The starting design is a 72-residue minibinder directed against capsule biosynthesis phosphatase. All structures here are predictions, and the outcomes are computed from their interfaces rather than measured.

Target sequence: MINMERSIVLDIDGTLCPIRRRDETYDDLKPYPEIIEKLAEYRSMGFYVILYTARNMKTHQGNMGLIMARTAKQLIHWLDKHEVPYDELFFGKPWPGKGGFYVDDKAIRPDEFLGKSYEEILKIVGKDE

Starting design: GNSGYDGRFVAFFRSRKTGKFTVRLVGYEKVKLPETFKYLIEFLLDMKDDIAPKNYKRVLKLVKRLYEEALQ

This is the structural model for those sequences.
């Protein structure tokens, strides 16, 4: 039986696709094909793929009802249009702001996800004792 | 800004077989604003055809109850 404790939690804006410019709509964005290919590879290995986004958290001041009503349908349709492989989608990721950042011992950068093997990534994040 | 934990109370699970979603609410007891549930009802009605029928009925009933409770 495959252990379901192998998940990828992937950001969307700035990771799966570029950060939207002021003169663009979210529908204008194209996902990076190499990220999609890497996700499909991991999923075929038995990984569970979770997309987790801060999209429009600032816009709606964290109101999840508004985020669902105004953002979710457009994002879901965009993901389907581009055939992004995922199993789960979460909204409401805290946005740390322009001057903020995330700190997490399980995190890697998008270029590390693309350029490193699973074994190399595990050496960075997978040290469990 | 964002007061934190409210951001995780809705999860979407995509069925590979049907392409339909299962929607799950977690941590909804921490929601303070009644209009949050009002907008969730709006979302569910808009997405009815995209959500698995049994799950749609159960989640919509739950959110309607939560909305009514929040108005008291």
């Amino acid at each position: 039986m495959i252990n379901m404790e192998r998940s990828i939690v992937l950001d969307i804006d700035g990771t799966l696709c570029p950060i939207r410019r002021r003169d663009e709509t979210y529908d204008d964005l194209k996902p990076y094909p190499e990220i999609i290919e890497k996700l499909a590879e991991y999923r075929s290995m038995g990984f569970y793929v979770i997309l987790y986004t801060a999209r429009n958290m600032k816009t709606h001041q964290g109101n999840m009802g508004l985020i669902m009503a105004r953002t979710a349908k457009q994002l879901i349709h965009w993901l389907d249009k581009h055939e992004v492989p995922y199993d789960e989608l979460f909204f409401g990721k805290p946005w740390p702001g322009k001057g903020g950042f995330y700190v997490d011992d399980k995190a890697i950068r998008p270029d590390e996800f693309l350029g490193k093997s699973y074994e190399e990534i595990l050496k960075i994040v997978g040290k469990d004792e | 800004g964002n007061s934190g934990y409210d951001g995780r109370f809705v999860a979407f699970f995509r069925s590979r077989k049907t392409g339909k979603f299962t929607v799950r609410l977690v941590g909804y007891e921490k929601v303070k604003l009644p209009e949050t549930f009002k907008y969730l009802i709006e979302f569910l009605l808009d997405m009815k055809d995209d959500i698995a029928p049994k799950n749609y009925k159960r989640v919509l009933k739950l959110v309607k109850r939560l909305y009514e409770e929040a108005l008291q």

The binder's first strand pairs with the target through backbone hydrogen bonds, from binder Phe12 to target Leu89 and from binder Arg14 to target Asp87. Alongside it, the binder's first helix lays Tyr39, Leu40 and Phe43 against the target helix running from Gly65 to Ala72. Salt bridges link binder Arg14, Arg16, Glu42 and Asp46 to target Asp80, Asp87, Arg70 and Lys73, respectively.

Each round makes substitutions in the best binder so far, called the parent. They are carried forward only if the variant ranks above that parent.

## Round 1: position 47

Changing methionine 47 to glutamine is expected to hurt. In the parent, this helix residue rests against target Lys73. The variant cannot be placed reliably on the target, so a preference for a nonpolar side chain here is only an inference.

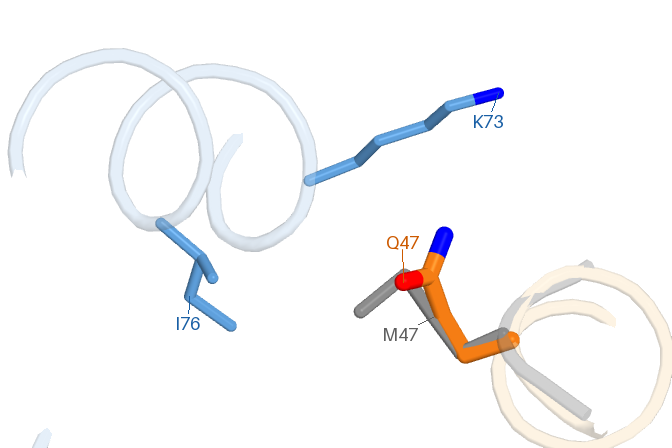
Methionine 47 to glutamine near target Lys73 and Ile76, with the old side chain gray, the new one orange and target residues blue. Here and below, any dashes link polar atoms that lie close in one sampled model; the discussion ignores those that don't recur across predictions.

## Round 2: position 12

The substitution of phenylalanine 12 to leucine is expected to help, and the variant becomes the parent. Leucine keeps the backbone bond to target Leu89 and packing with Met68 and Leu89, but gives up Ile76 and Phe91. Binder Arg16 gains a hydrogen bond to the backbone of target Phe47. A smaller aliphatic group may fit this hydrophobic patch more comfortably than a ring.

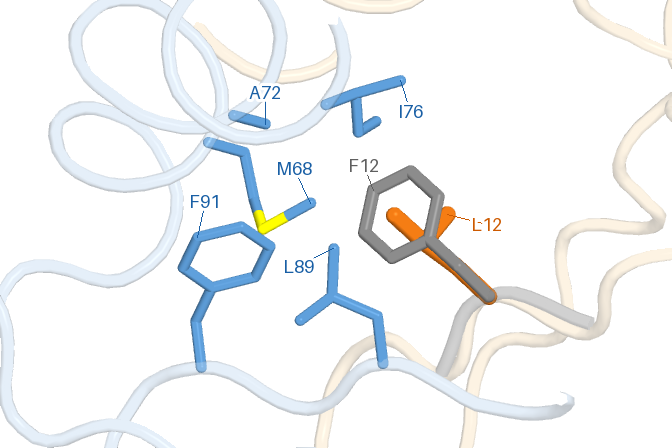
Phenylalanine 12 to leucine among target Met68, Ile76, Leu89 and Phe91.

## Round 3: position 16

With arginine 16 to lysine, the design is expected to be a weaker binder. This loop position loses its salt bridge to target Asp87 and its bond to Phe47, now touching Ile2 while staying near the like-charged Arg43. Whether those losses cause the decline is unclear.

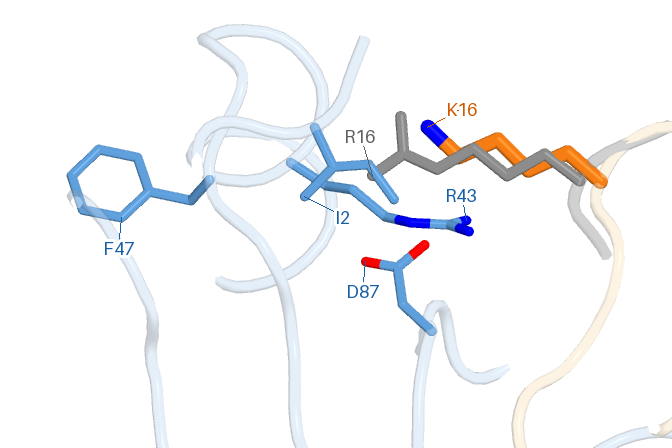
Arginine 16 to lysine, with target Ile2, Arg43, Phe47 and Asp87.

## Round 4: positions 21 and 39

Together, phenylalanine 21 to valine and tyrosine 39 to methionine are expected to hurt badly. The parent's Phe21, on the second strand, covers target Ile76 and Tyr86, while its Tyr39 covers Gly65 and Leu66. No dependable binding arrangement emerges for the variant. Lost aromatic packing is a plausible cause, though the two effects cannot be separated.

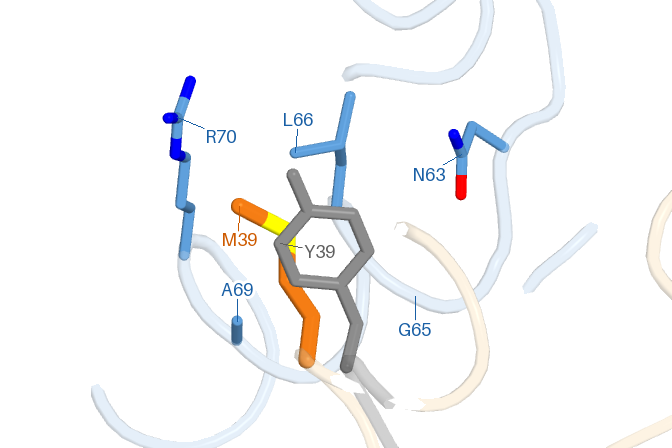
Tyrosine 39 to methionine beside target Gly65, Leu66 and Ala69.

## Round 5: position 9

Changing phenylalanine 9 to glutamine is expected to help and is carried forward. The ring lay against target Met64, whereas the amide hydrogen-bonds to Tyr52 and sits against Phe90 and Gly92. Binder Val10 gains a backbone bond to target Phe91, which binder Leu12 also touches, and binder Tyr28 meets target Met64. Longer strand pairing and a well-placed polar group probably outweigh the packing lost between binder Asp46 and target Lys73.

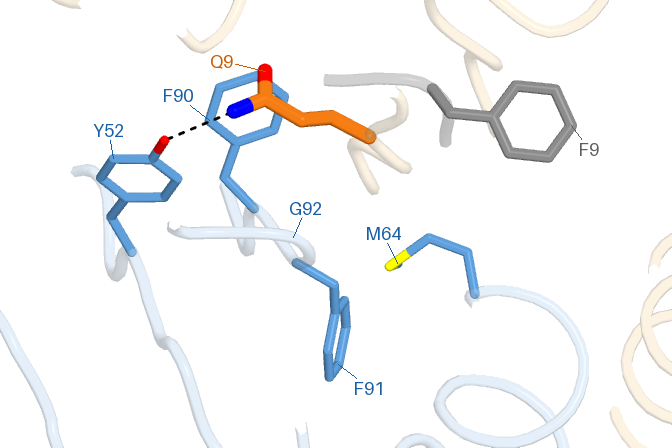
Phenylalanine 9 to glutamine, with target Tyr52, Met64, Phe90 and Gly92.

## Round 6: position 47

Little change in binding is expected from methionine 47 to phenylalanine. Methionine reaches target Lys73 and Ile76 in this parent, while the ring touches only Ile76, and a backbone hydrogen bond between binder Asp46 and target Lys73 disappears. Another hydrophobic residue seems acceptable, but methionine stays.

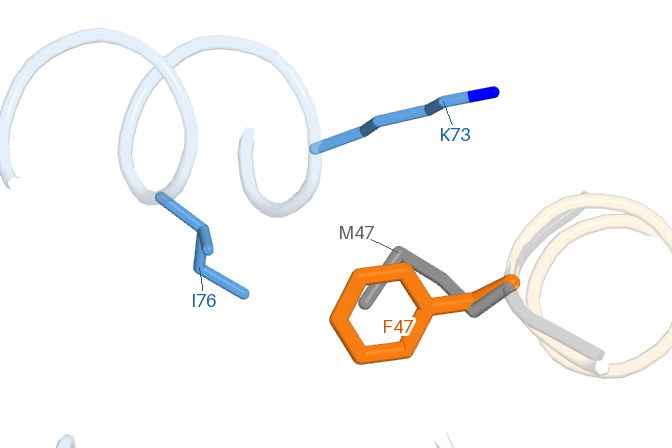
Methionine 47 to phenylalanine beside target Lys73 and Ile76.

## Round 7: position 33

The substitution of leucine 33 to tyrosine is expected neither to help nor to hurt. This loop leucine only grazes target Asn63, and tyrosine finds no lasting contact, consistent with a position at the margin of the interface.

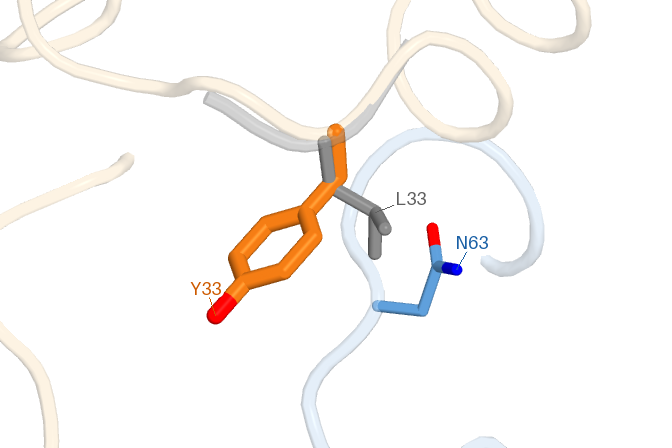
Leucine 33 to tyrosine near target Asn63.

## Round 8: positions 12 and 13

A variant combining leucine 12 to arginine with phenylalanine 13 to isoleucine is expected to be a much weaker binder. In the parent, Leu12 nestles among target Ile76, Leu89 and Phe91, and binder Phe13 leans on target Glu88. The variant's placement is uncertain. Burying a charge in that hydrophobic patch would be costly, although this round isolates neither substitution.

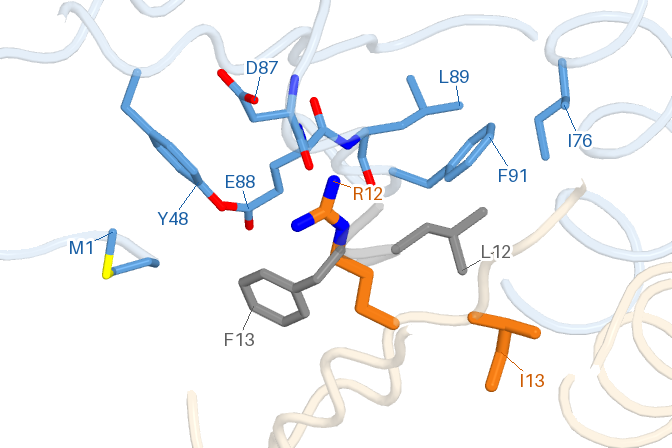
Leucine 12 to arginine and phenylalanine 13 to isoleucine, overlaid on the parent's pose near target Ile76, Glu88, Leu89 and Phe91.

## Round 9: positions 13 and 14

Pairing phenylalanine 13 to isoleucine with arginine 14 to lysine is expected to leave binding about level, so neither is kept. Isoleucine still meets target Glu88. Lysine preserves the salt bridge to target Asp80 and the backbone bond to Asp87, though not the hydrogen bond to Tyr86. Positive charge may suffice at position 14, and the tolerance of isoleucine points to arginine as the problem in round 8.

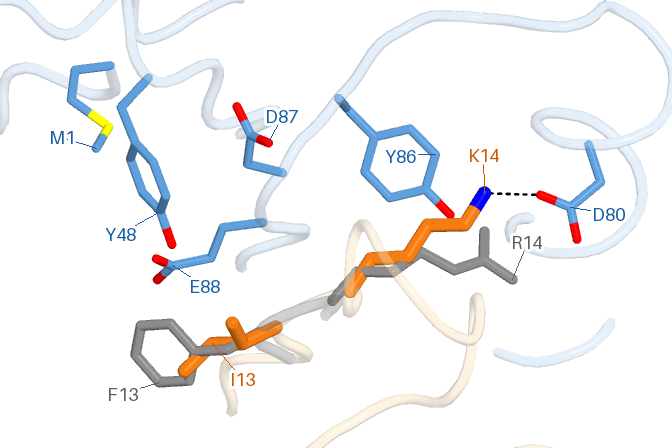
Arginine 14 to lysine and phenylalanine 13 to isoleucine, with target Asp80, Tyr86, Asp87 and Glu88.

## Round 10: position 39

Changing tyrosine 39 to alanine is expected to hurt. Alanine still touches target Gly65 and Leu66, but binder Gln9, Leu12 and Met47 lose packing with target Phe90, Phe91 and Ile76, respectively. A broad ring over the space left by glycine may help seat the whole binder.

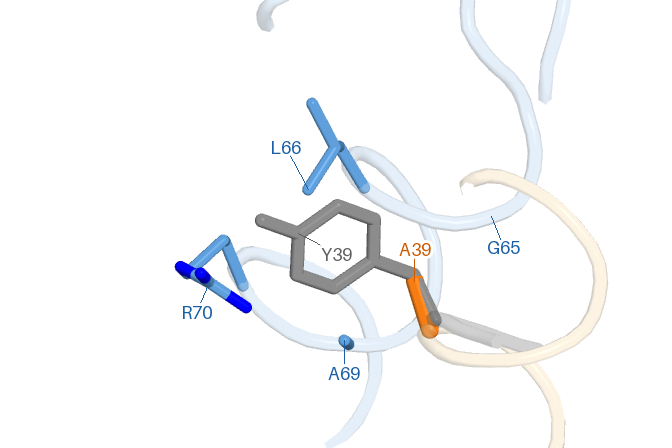
Tyrosine 39 to alanine opposite target Gly65, Leu66, Ala69 and Arg70.

## Round 11: positions 8 and 13

With arginine 8 to methionine and phenylalanine 13 to isoleucine, the design is expected to be a much stronger binder and becomes the parent. On the first strand, arginine only brushed target Met64 and Gly92, whereas methionine packs against Met64. Isoleucine maintains the contact with target Glu88.

Binder Gln9 and Thr36 gain hydrogen bonds to the target's Gly92 backbone and Asn63, respectively, and binder Ala11 reaches Glu88, while binder Tyr28, Glu42 and Met47 shed some packing. The nonpolar pairing of methionines is a plausible explanation, but neither substitution is tested alone.

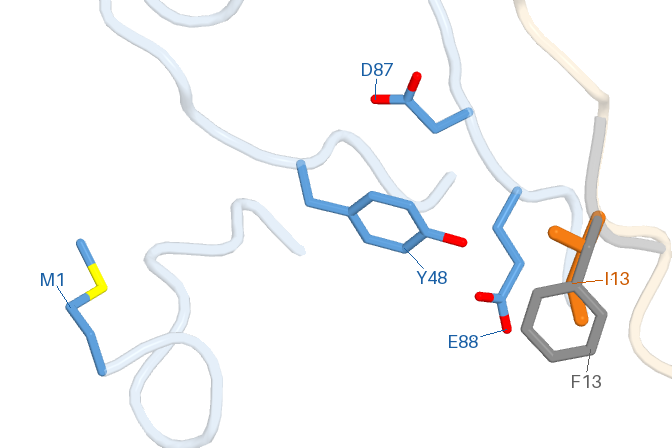
Phenylalanine 13 to isoleucine near target Tyr48, Asp87 and Glu88.

## Round 12: position 12

The substitution of leucine 12 to tyrosine is expected to hurt severely. The backbone bond to target Leu89 survives, but the side chain leaves Met68, Leu89 and Phe91 for Ile76. Binder Phe21 and Phe43 lose target Ile76 and Ala69, respectively, suggesting that the bulky, hydroxyl-bearing ring displaces its neighbors.

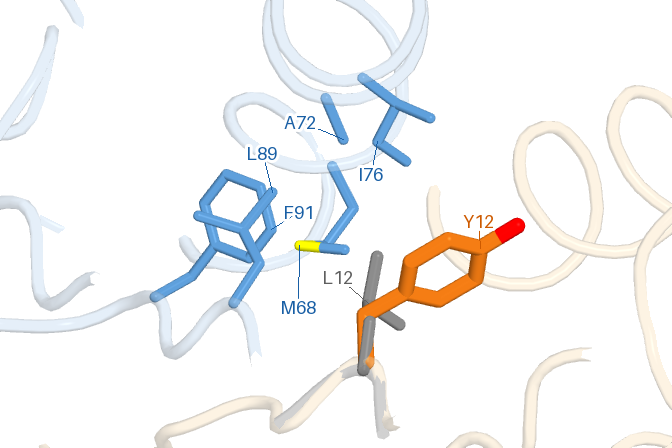
Leucine 12 to tyrosine among target Met68, Ile76, Leu89 and Phe91.

## Round 13: position 24

No clear difference is expected from arginine 24 to glycine. The second strand loses its salt bridge to target Glu88, and binder Ala11 no longer touches that residue. The ion pair appears dispensable, perhaps because water competes for it.

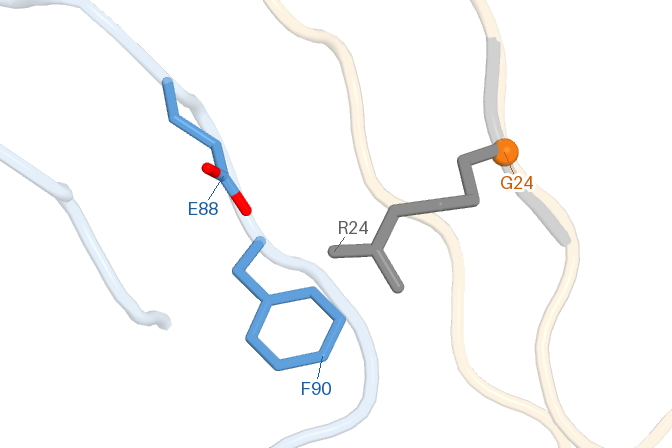
Arginine 24 to glycine near target Glu88 and Phe90.

## Round 14: positions 14 and 39

Combining arginine 14 to asparagine with tyrosine 39 to lysine is expected to give a far weaker binder. Asparagine keeps the backbone pairing but loses the salt bridge to target Asp80 and the hydrogen bond to Tyr86. Lysine makes no stable contact, and binder Thr36, Glu42 and Phe43 lose interactions with target Asn63, Arg70 and Ala69. Both strand and helix are affected, so either substitution could be responsible.

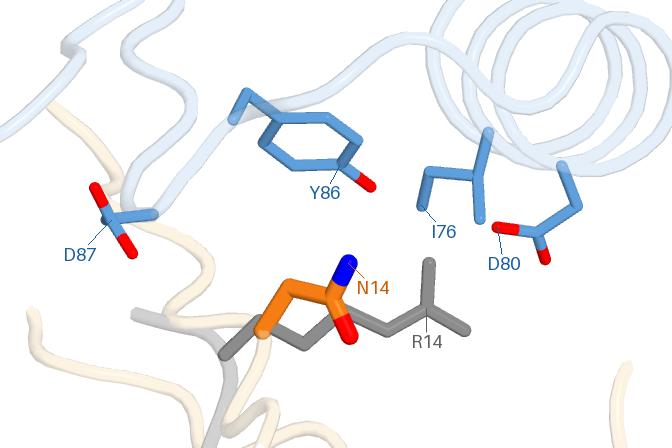
Arginine 14 to asparagine, with target Asp80, Tyr86 and Asp87.

## Round 15: positions 5 and 16

Two loop substitutions, tyrosine 5 to phenylalanine and arginine 16 to histidine, are together expected to make little difference. Phenylalanine keeps target Pro94 and exchanges Gly62 for Met57. Histidine hydrogen-bonds to target Arg43 and Asp87, replacing a charge repulsion and a salt bridge. These exchanges may roughly cancel.

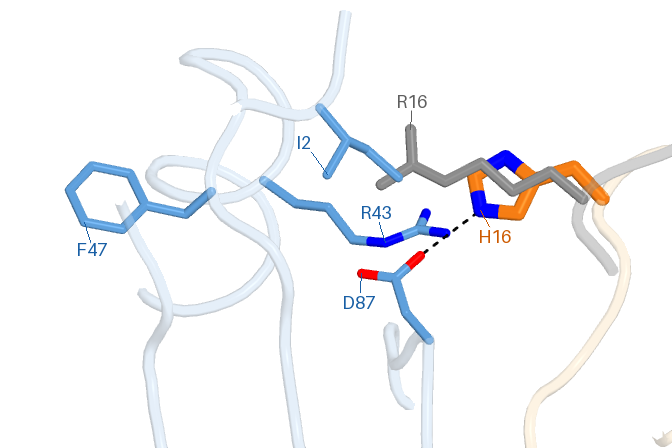
Arginine 16 to histidine beside target Arg43 and Asp87.

## Round 16: positions 12 and 16

Changing leucine 12 to asparagine and arginine 16 to tyrosine is expected to hurt greatly. The parent's residues engage the target's hydrophobic patch around Leu89 and its charged Arg43 and Asp87, but the variant yields no trustworthy complex. An amide stranded among nonpolar residues is one possible cause.

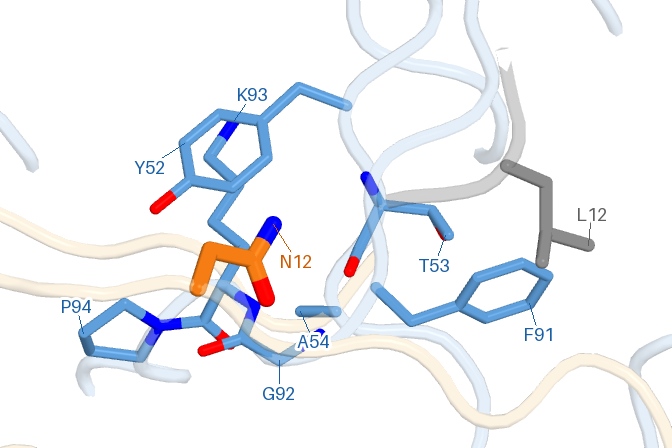
Leucine 12 to asparagine, overlaid on the parent's pose, with target Tyr52, Phe91, Gly92 and Pro94.

## Round 17: positions 10 and 12

The variant carrying valine 10 to threonine and leucine 12 to histidine is expected to be a weaker binder. Both backbone bonds persist, but position 10 loses target Met64 and position 12 loses target Met68. New contacts from binder Asp6 to target Met64 apparently do not compensate. Added polarity at either strand position may suit these methionines poorly.

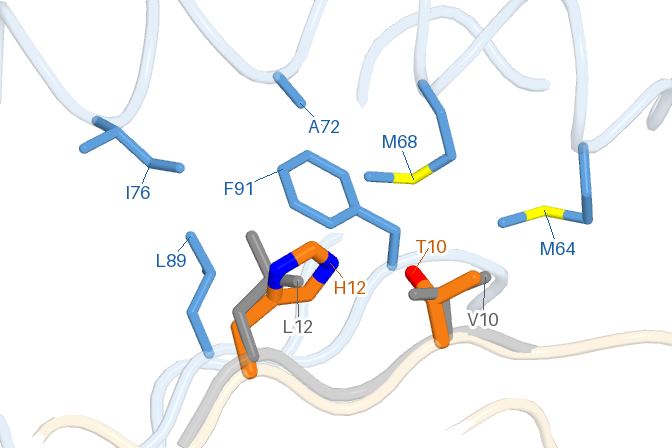
Leucine 12 to histidine and valine 10 to threonine, with target Met64, Met68, Leu89 and Phe91.

## Round 18: position 16

On its own, arginine 16 to tyrosine is expected to be roughly neutral. Tyrosine has no persistent target contact, so both the salt bridge to target Asp87 and the repulsion from Arg43 disappear. This implicates asparagine in round 16, and it means that a lost salt bridge alone does not explain lysine's result in round 3.

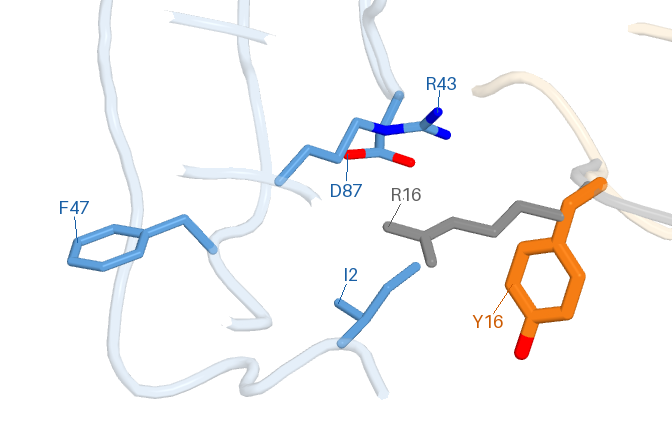
Arginine 16 to tyrosine near target Arg43, Phe47 and Asp87.

## Round 19: positions 36 and 42

Jointly, threonine 36 to lysine and glutamate 42 to aspartate are expected to hurt. Lysine rests on target Asn63 without threonine's hydrogen bond, and aspartate, probably too short, loses the salt bridge to target Arg70. Either loss could loosen the binder's helix.

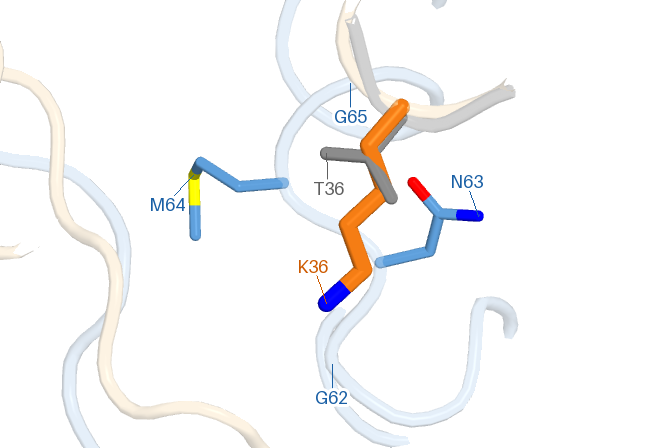
Threonine 36 to lysine beside target Asn63 and Gly65.

## The final design and what the target favors

The best design is the variant from round 11, which is expected to be a much stronger binder than the start. It carries arginine 8 to methionine, phenylalanine 9 to glutamine, phenylalanine 12 to leucine and phenylalanine 13 to isoleucine.

Final design: GNSGYDGMQVALIRSRKTGKFTVRLVGYEKVKLPETFKYLIEFLLDMKDDIAPKNYKRVLKLVKRLYEEALQ

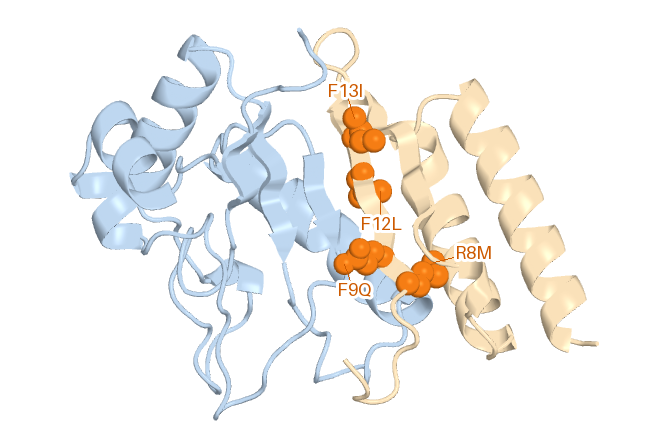
The final complex, with the target pale blue, the binder pale orange and side chains that differ from the start as orange spheres.

The predictions favor a binder strand whose backbone at positions 10, 12 and 14 pairs with target Phe91, Leu89 and Asp87. Leucine is the preferred residue tried at position 12, and glutamine at position 9 supplies hydrogen bonds to target Tyr52 and Gly92. On evidence from paired substitutions, the strand also favors nonpolar residues at positions 8 and 10, facing the target's methionines, and a positive charge at position 14, facing target Asp80.

On the binder helix, the predictions favor tyrosine at position 39 over target Gly65 and Leu66, and a hydrophobic residue at position 47. Binder Phe21, Thr36 and Glu42 appear worth keeping, although none is varied alone, and the nonpolar packing of binder Leu40 and Phe43 goes untested. Binder positions 24 and 33 tolerate the substitutions tried, as does position 16 except for lysine.

The predictions disfavor shrinking position 39, placing glutamine at position 47 and, most consistently, putting an aromatic, polar or charged side chain at position 12, where the target's hydrophobic patch appears best served by a compact aliphatic group.